# Designing a minibinder for a bacterial GNAT family N-acetyltransferase

The target is a bacterial GNAT family N-acetyltransferase.

Target sequence: MVENFQSLSAFERDMAEHGYEYWFVMADGEDGQPQVVGYTGGHEEPETNRFFISKIYLLAQHRGRGFARQVVEFYDRLCRERGLGAMYLTVNKHNELGVRAYKGTGFAVIDAVETDIGEGFIMDDYVMERPAGLRA

Starting binder: QFYIDANGEYYIVGGNFYFFRIDKEALERYKDDIEKLKKFISHLISNPKTKEEREIIKEELKIIFKQFGADELVDFIN

Predicted complex (target, then binder):
């Protein structure tokens, strides 16, 4: 059954069912004071020995400057410390820049979900996975 | 390079990045510095250029903070 991702209530239910963890992504500002540049989070999936990444959000002025690679390296370290074999995420396949960015950090498409939403529209998501310990 | 401090928070040496955990225990450690957390939240919810993106971030953060029992931060976003 394909869950429709259109509502925040589905996100809230999923958080209630899993042990979610979240982090602010921080960088030092010019004045030496910390500033937030984004947030990220997800949960462990023991059934498959992976970490599900629910969100990687970076403020627009920080995208494309290596920050996304640093977040992936953070998850790589987290997976290795916890003995998790991989990390994975979902992304709409029409987000072509996002898909390319994830491939550039070592993610590969391992599945695709197509949902016919009527009137000739198809909602398509990729599942992308990155093994832990992969050199970026 | 990454290292973990005594509170389980990740730092990037020389990269000027670090990852600040948002969980019940970490939020309790910040109680005496709640205004700093509010500044972080304000930055996240006010910087996106579209109203739609700002609203999505607001709602996601409220859900996260509600799950971790941080009612003051939920109220602050509202």
């Amino acid at each position: 059954m394909v869950e429709n991702f259109q509502s925040l209530s589905a996100f809230e239910r999923d958080m209630a069912e899993h042990g979610y963890e979240y982090w602010f992504v921080m960088a030092d500002g010019e004045d030496g004071q910390p500033q937030v540049v984004g947030y990220t989070g997800g949960h462990e999936e023991p059934e498959t020995n992976r970490f599900f990444i629910s969100k990687i959000y970076l403020l627009a002025q920080h995208r494309g400057r290596g920050f996304a690679r640093q977040v992936v390296e953070f998850y790589d370290r987290l997976c290795r410390e916890r003995g998790l074999g991989a990390m994975y995420l979902t992304v709409n396949k029409h987000n072509e820049l996002g898909v390319r960015a994830y491939k550039g950090t070592g993610f590969a498409v391992i599945d695709a979900v197509e949902t016919d939403i009527g009137e000739g529209f198809i909602m398509d998501d990729y599942v992308m996975e990155r093994p832990a310990g992969l050199r970026a | 390079q990454f290292y973990i401090d005594a509170n389980g928070e990740y730092y990037i040496v020389g990269g000027n990045f670090y990852f600040f955990r948002i969980d019940k225990e970490a939020l309790e450690r910040y109680k005496d510095d709640i205004e700093k957390l509010k500044k972080f939240i304000s930055h996240l919810i006010s910087n996106p250029k579209t109203k739609e993106e700002r609203e999505i971030i607001k709602e996601e953060l409220k859900i996260i903070f509600k799950q971790f029992g941080a009612d003051e931060l939920v109220d602050f976003i509202n």

All structures and binding effects here are model predictions, not experimental findings.

## Round 1: Phe2Gly and Asn16Val

Would these substitutions improve the starting binder? Probably not; predicted binding looks about the same, so the start remains the current lead. Gly2 gives up the phenylalanine's packing on the target's Glu73 and Phe74 and its backbone hydrogen bond to Arg77. Val16 loses the backbone pairing with the target's Asp28. These contacts at the interface's edge seem dispensable.

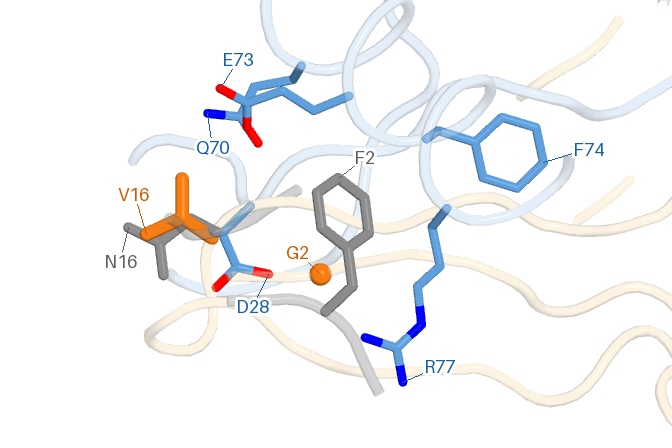
Phe2Gly and Asn16Val near the target's Asp28, Glu73, Phe74 and Arg77, with old side chains gray, new ones orange and target residues blue. Each close-up shows one of several predicted models, with close polar atoms joined by dashes; a bond that most other predictions lack is treated as absent in the text.

## Round 2: Ile57Met and Gln67Val

Is this pair in the binder's third helix harmful or helpful? Neither, the prediction suggests, and it is not kept. The longer Met57 reaches the target's Tyr39 as well as Tyr57, while Val67 rests on the target's Met15 as glutamine did. The binder's Glu53 loses hold of Tyr57, perhaps offsetting any gain.

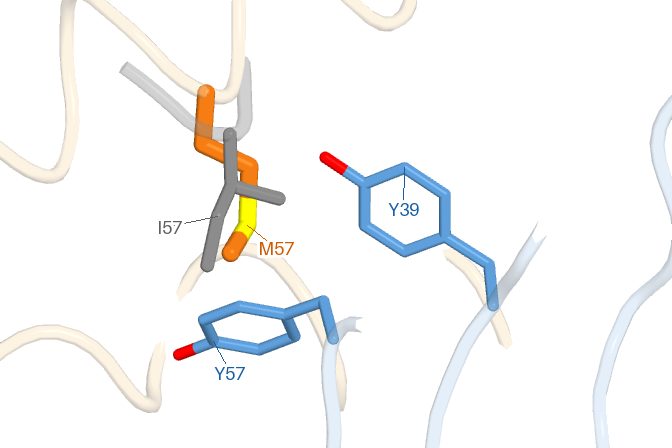
Ile57Met beside the target's Tyr39 and Tyr57.

## Round 3: Phe19Pro and Ile22Leu

Does this variant lose affinity for the target? No, predicted affinity is roughly preserved, and the current lead stays. Leu22 reproduces isoleucine's contacts with the target's Tyr22, Trp23 and Phe24. Pro19 still touches the target's Trp23 and Phe74 but leaves Val25, Thr40 and Val71. Proline usually suits a strand poorly, and the contacts do not explain this tolerance.

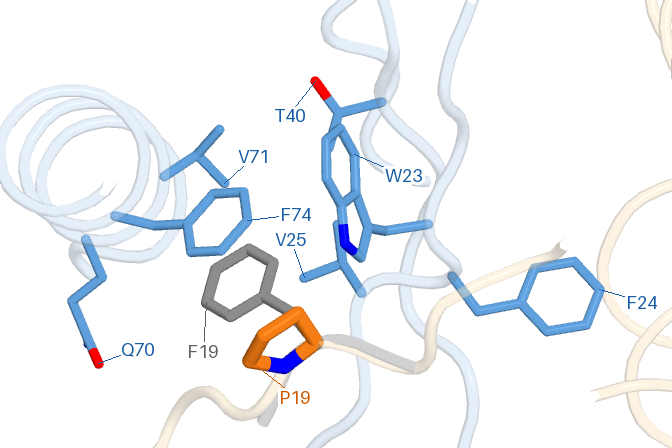
Phe19Pro among the target's Trp23, Val25, Thr40, Val71 and Phe74.

## Round 4: Ile22Trp and Glu60Arg

Would these substitutions make the binder better? Probably not; it looks far worse in the prediction, and both are dropped. The binder's Glu60 forms a hydrogen bond with the target's Tyr39 and a salt bridge with Lys55. Arginine loses both and puts a positive charge near that lysine, a likely source of repulsion. Trp22 extends to Tyr39 and the binder shifts, so bulk may share the blame.

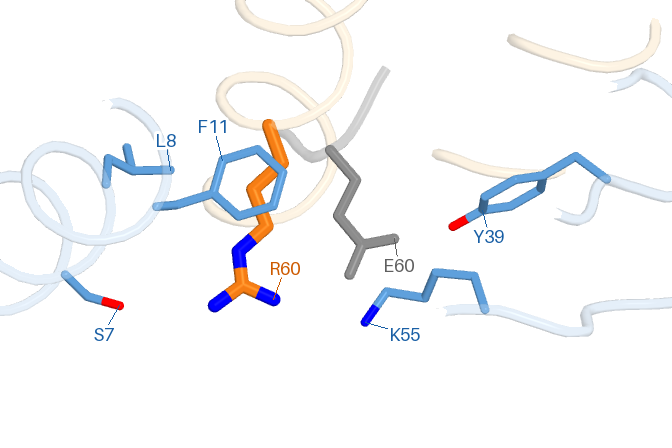
Glu60Arg near the target's Leu8, Phe11, Tyr39 and Lys55.

## Round 5: Ile4Thr and Glu60Met

Is this combination harmful or helpful? Harmful, according to the model, so the current lead stands. The binder's Ile4 only grazes the target, and threonine has no stable contact. Met60 lies against the target's Tyr22, Phe24 and Tyr39 in a shifted binding position, without the hydrogen bond or salt bridge. Hydrophobic packing seems a poor replacement for the acid.

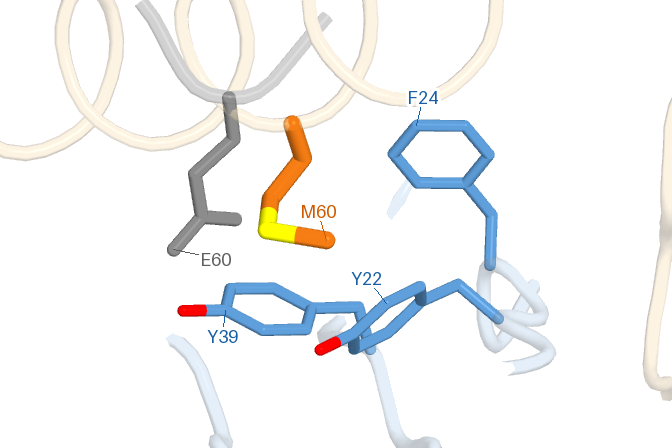
Glu60Met by the target's Tyr22, Phe24 and Tyr39, with the old binder superimposed on the new pose.

## Round 6: Gly14Val and Leu61Phe

Does this variant lose affinity? No, it is predicted to gain affinity, and it becomes the current lead. Val14, in the binder's second strand, meets the target's Gln70, Glu73 and Phe74, where glycine offered no side chain. Phe61, in the third helix, keeps leucine's contact with the target's Tyr39 and adds Phe24. Both put nonpolar surface against aromatic rings, and either could account for the gain.

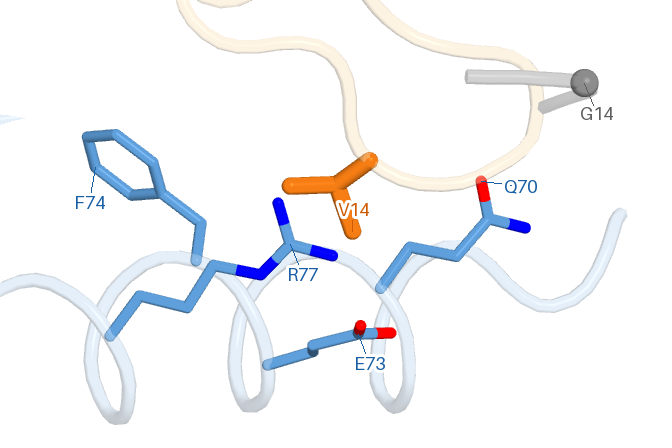
Gly14Val facing the target's Gln70, Glu73, Phe74 and Arg77, with the old binder superimposed on the new pose.

## Round 7: Glu60Arg and Ile64Phe

Would this pair improve the current lead? Probably not; predicted binding is far worse, and the pair is discarded. Arg60 again forfeits the bonds to the target's Tyr39 and Lys55. Phe64 merely brushes the target's Tyr22, whereas isoleucine sits against both Tyr22 and Met15. Their effects cannot be separated, but arginine has now accompanied a large loss with different partners.

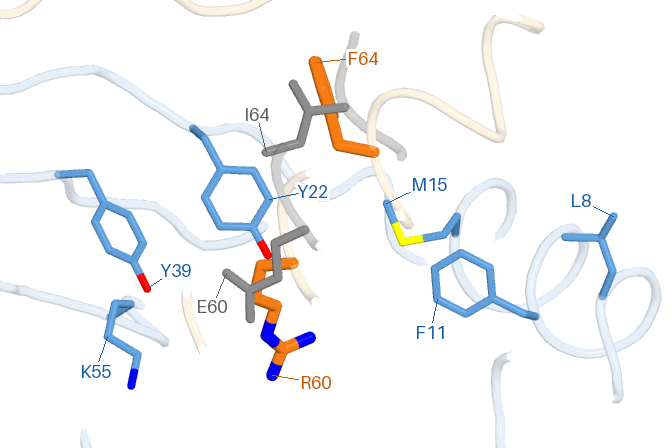
Glu60Arg and Ile64Phe near the target's Met15, Tyr22, Tyr39 and Lys55.

## Round 8: Phe40Ile and His43Leu

Are these substitutions in the binder's second helix harmful or helpful? Very harmful, the model indicates, and neither is kept. Phe40 covers the target's Phe24, Met26 and Val36, while His43 touches Gln35. The variant binds in a different arrangement, with Ile40 just skimming the target's Tyr39 and Leu43 out of contact. The phenyl ring may help seat this helix.

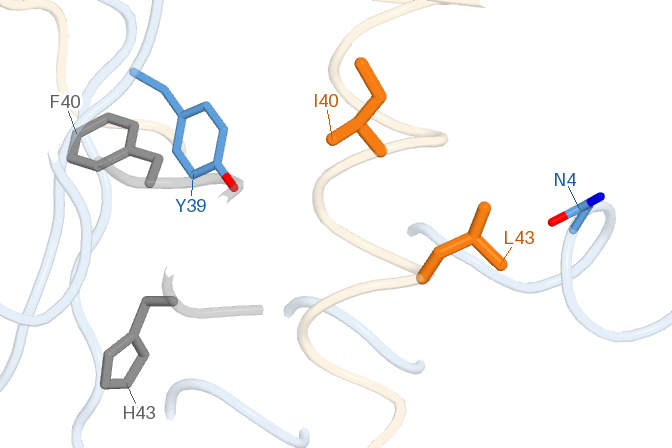
Phe40Ile and His43Leu with the target's Asn4 and Tyr39, the old binder superimposed on the new pose.

## Round 9: Leu44His and Glu53Met

Does this variant lose affinity? Yes, predicted affinity falls, so the current lead is retained. His44 makes a hydrogen bond to the target's Tyr57 but abandons leucine's seat on Phe24, Val36 and Gly38, a patch suited to a nonpolar side chain. Met53 loses glutamate's hydrogen bond to the target's Tyr57 and salt bridge with Arg63. Either loss could matter.

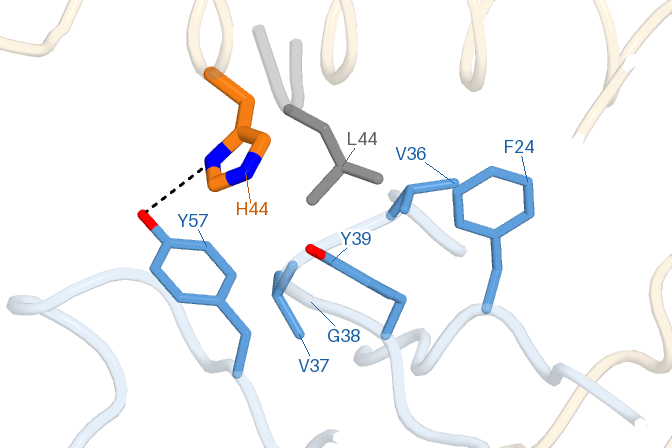
Leu44His near the target's Phe24, Val36, Gly38, Tyr39 and Tyr57.

## Round 10: Ile22Trp and Glu59Met

Would these substitutions strengthen binding? Probably not; the model rates it worse, and they are set aside. Met59 touches the target's Leu8, just as glutamate does. Trp22 keeps the backbone pairing with the target's Tyr22 but loses Trp23, and the binder's Phe40 comes off the target's Phe24 and Met26. Since leucine is tolerated at position 22, tryptophan may simply be too large.

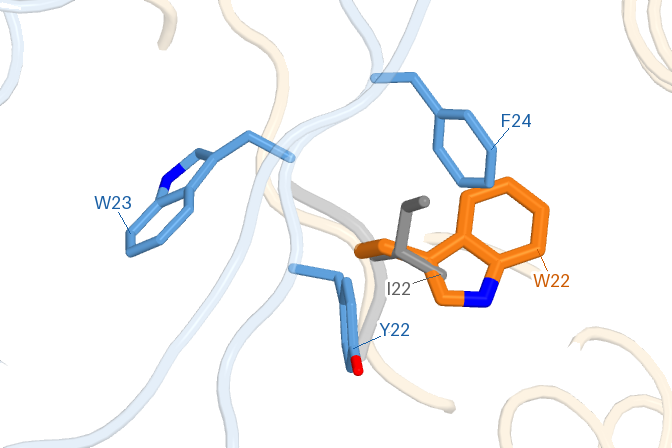
Ile22Trp against the target's Tyr22, Trp23 and Phe24.

## Round 11: Arg21Tyr

Is Arg21Tyr harmful or helpful? Neither, by prediction, so arginine stays. This residue in the binder's third strand lies on the target's Glu21 and Trp23 in both forms. Tyrosine trades the salt bridge with Glu21 for a hydrogen bond and removes a positive charge near the target's Arg82. A weaker attraction and relieved repulsion may cancel.

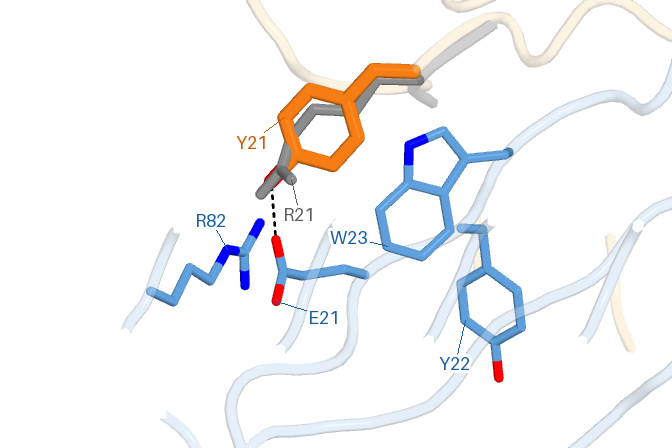
Arg21Tyr beside the target's Glu21, Trp23 and Arg82.

## Round 12: Phe17Trp

Does the Phe17Trp variant lose affinity? No, computed affinity is about unchanged, and the current lead stays. The larger ring keeps phenylalanine's contacts, reaches the target's Leu58, His62 and Arg65, and forms a hydrogen bond with Gln70. Meanwhile the binder's Asn16 loses its own bond to Gln70. A broader footprint brings no evident benefit here.

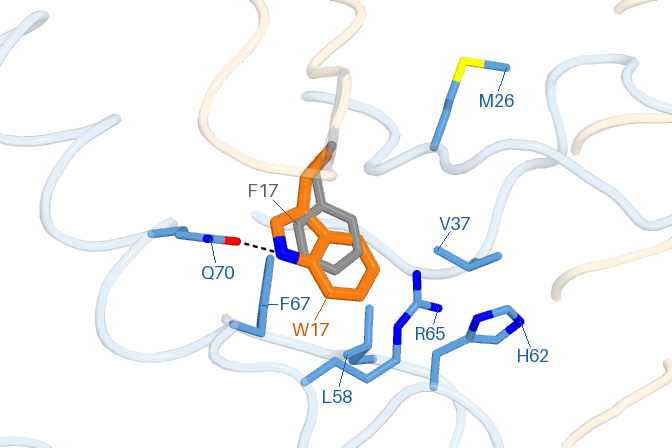
Phe17Trp among the target's Leu58, His62, Arg65, Phe67 and Gln70.

## Round 13: Leu27Ile

Would Leu27Ile make the binder better? Probably, yes; predicted binding improves, and this becomes the current lead. Position 27 is in the binder's first helix, and neither side chain has lasting contact with the target, so the contacts offer no explanation. A change in the binder's internal packing is one possibility.

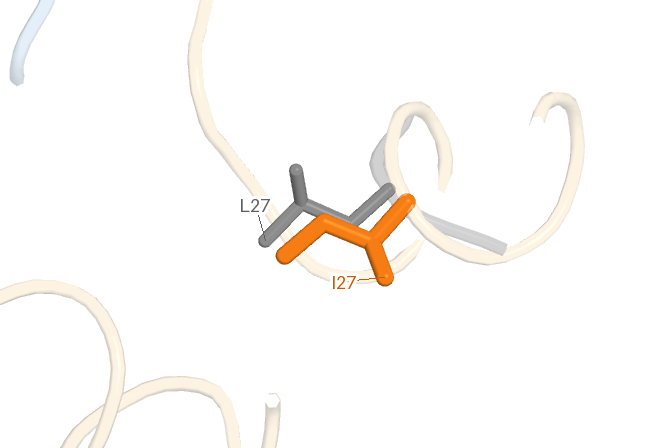
Leu27Ile, with no target residue near enough to show.

## Round 14: Phe17Leu and Leu44Phe

Is this exchange harmful or helpful? Strongly harmful, the prediction says, and it is not adopted. Leu17 keeps the target's Val25, Phe67 and Gln70 but lets go of Ala27 and Val37. Phe44 gains the target's Leu59 but loses Phe24, as does the binder's Phe40. Like histidine earlier, a ring at position 44 may fit poorly, though this round alone cannot assign the loss.

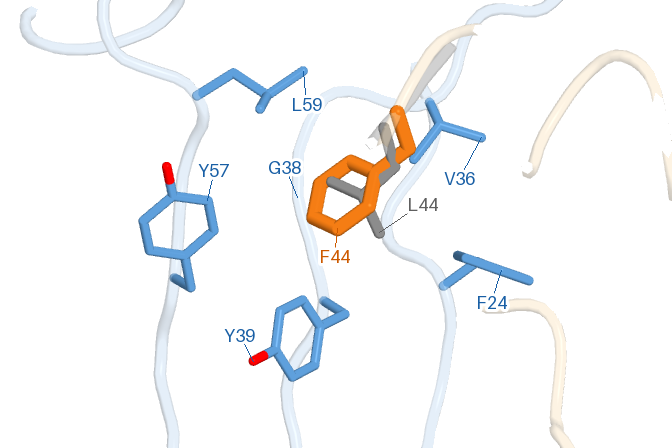
Leu44Phe near the target's Phe24, Val36, Tyr39, Tyr57 and Leu59.

## Round 15: Phe40Trp and Ile63Glu

Does this variant lose affinity? Yes, the predicted loss is large, and the current lead is unchanged. The binder shifts, and neither new residue holds on to the target. Trp40 may be too bulky for phenylalanine's place on the target's Phe24, Met26 and Val36. Glu63 brings a negative charge where isoleucine meets the target's nonpolar Phe11 and Met15 and acidic Glu12, a plausible mismatch.

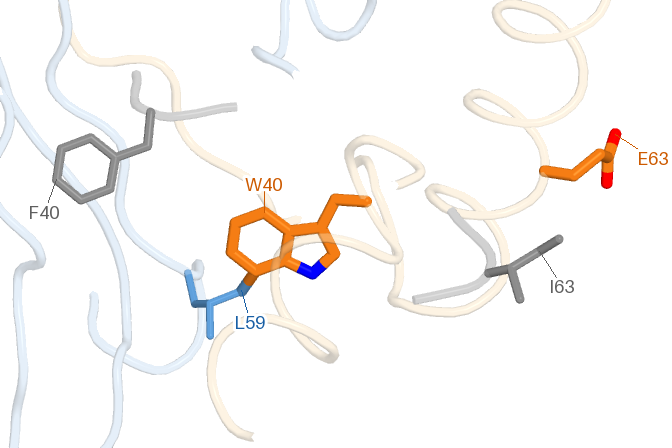
Phe40Trp and Ile63Glu with the target's Leu59, the old binder superimposed on the new pose.

## Round 16: Phe17Leu and Glu60Asp

Would this pair make the binder better? Probably, yes; the model favors it, and it becomes the current lead. The shorter Asp60 preserves the hydrogen bond to the target's Tyr39 and the salt bridge with Lys55, and rests on Tyr39 instead of Phe11. Leu17 makes the same contacts as in round 14, including a backbone hydrogen bond to the target's Gln70. This points to Phe44 as the likelier cause of that earlier loss, but neither substitution here can take sole credit.

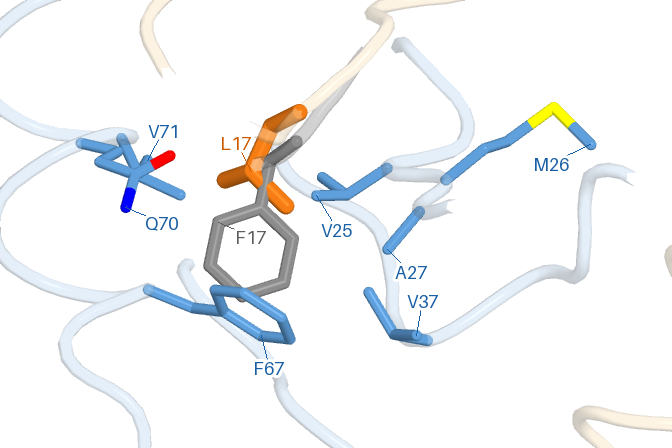
Phe17Leu among the target's Val25, Ala27, Val37, Phe67 and Gln70.

## Round 17: Phe2Tyr and Tyr18Lys

Are these substitutions harmful or helpful? Harmful, in the prediction, so both are dropped. The binder's position 2 has no stable target contact before or after. Lys18 keeps the backbone pairing with the target's Met26 but loses tyrosine's packing on Met26, Ala27 and Asp28 and its hydrogen bond to Asp28. No salt bridge takes their place, making the missing ring the likelier cause.

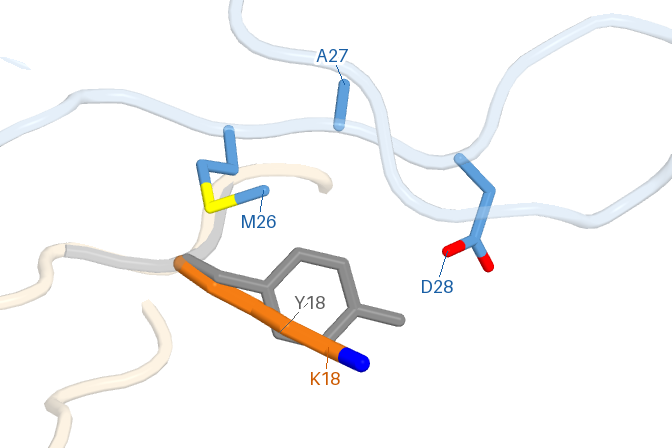
Tyr18Lys beside the target's Met26, Ala27 and Asp28.

## Round 18: Glu9Leu and Ile45Leu

Does this variant lose affinity? Yes, modelled affinity declines, and the current lead stays. Neither position 9, in the binder's second strand, nor position 45, in its second helix, holds a contact with the target in either form. The interface does not explain the result; an effect on the binder's own fold is possible.

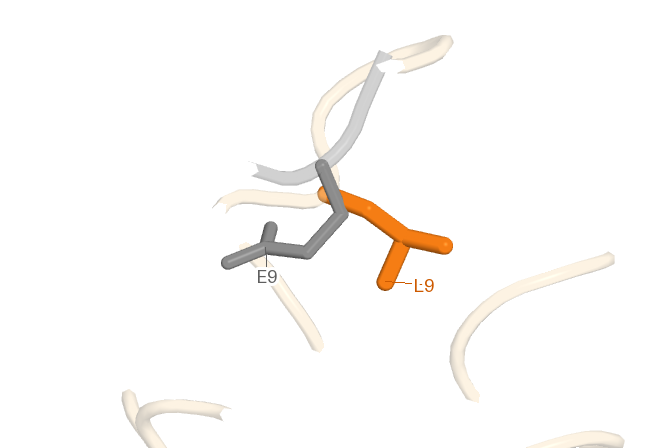
Glu9Leu, with no target residue near enough to show.

## Round 19: Asn47Asp

Would Asn47Asp make the binder better? Probably not; predicted binding is far worse, and asparagine is kept. Asp47 still touches the target's Leu59, but its hydrogen bond moves from Gln61 to the backbone of Ala60. The binder's Pro48 and Glu53 also lose the target's Leu59 and Tyr57, respectively. A similar rearrangement costs little in round 2, so the new charge beside nonpolar Leu59 may be the greater problem.

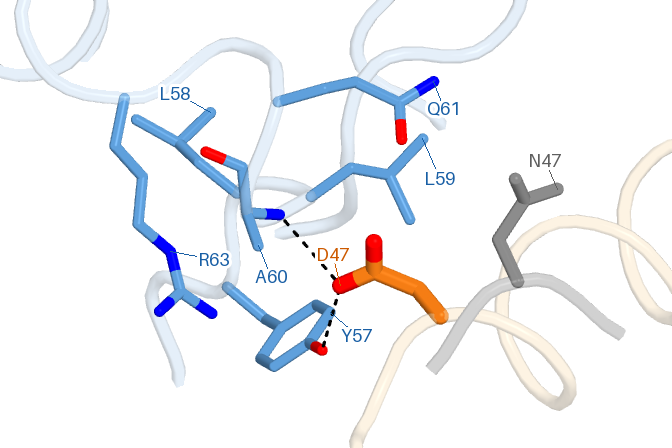
Asn47Asp near the target's Tyr57, Leu59, Ala60 and Gln61.

## The final design

The best design is that of round 16, carrying Gly14Val, Phe17Leu, Leu27Ile, Glu60Asp and Leu61Phe. It is predicted to bind far better than the start, with a confidently modelled interface.

Final sequence: QFYIDANGEYYIVVGNLYFFRIDKEAIERYKDDIEKLKKFISHLISNPKTKEEREIIKEDFKIIFKQFGADELVDFIN

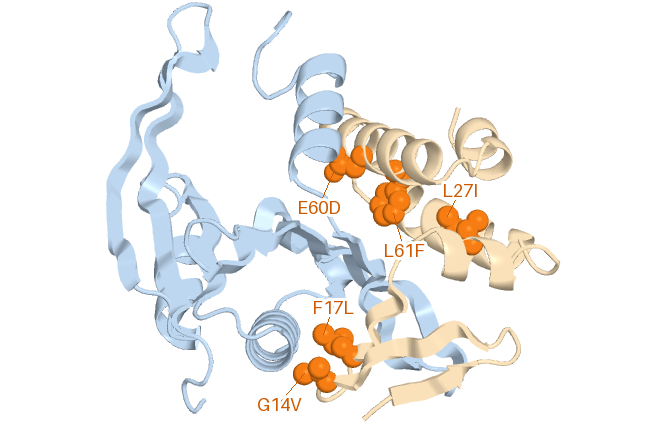
The final complex, with the target pale blue, the binder pale orange and side chains that differ from the start as orange spheres.

## What this target wants

The predictions favor a binder whose residues 18, 20 and 22 pair by their backbones with the target's strand at Met26, Phe24 and Tyr22. They prefer tyrosine to lysine at 18, and isoleucine or leucine to tryptophan at 22. Valine at 14 and leucine at 17 suit the target's helix from Phe67 to Phe74, while positions 19 and 21 tolerate the changes tried.

On the binder's helices, the favored designs cover the target's Phe24, Val36 and Tyr39 with Phe40, Leu44 and Phe61, and its Phe11, Met15 and Tyr22 with Ile63 and Ile64. Fit seems to matter more than bulk, since variants with isoleucine or tryptophan at 40, or a ring at 44 or 64, all fare worse. These inferences come from paired substitutions and remain tentative.

Among polar contacts, the predictions favor an acid at binder position 60, facing the target's Tyr39 and Lys55, and disfavor arginine or methionine there. The best design also keeps Glu53 opposite the target's Arg63. Acids are best avoided at binder position 47, where neutral asparagine is clearly preferred, and probably at 63. Away from the interface, isoleucine at 27 is favored for reasons the contacts do not reveal.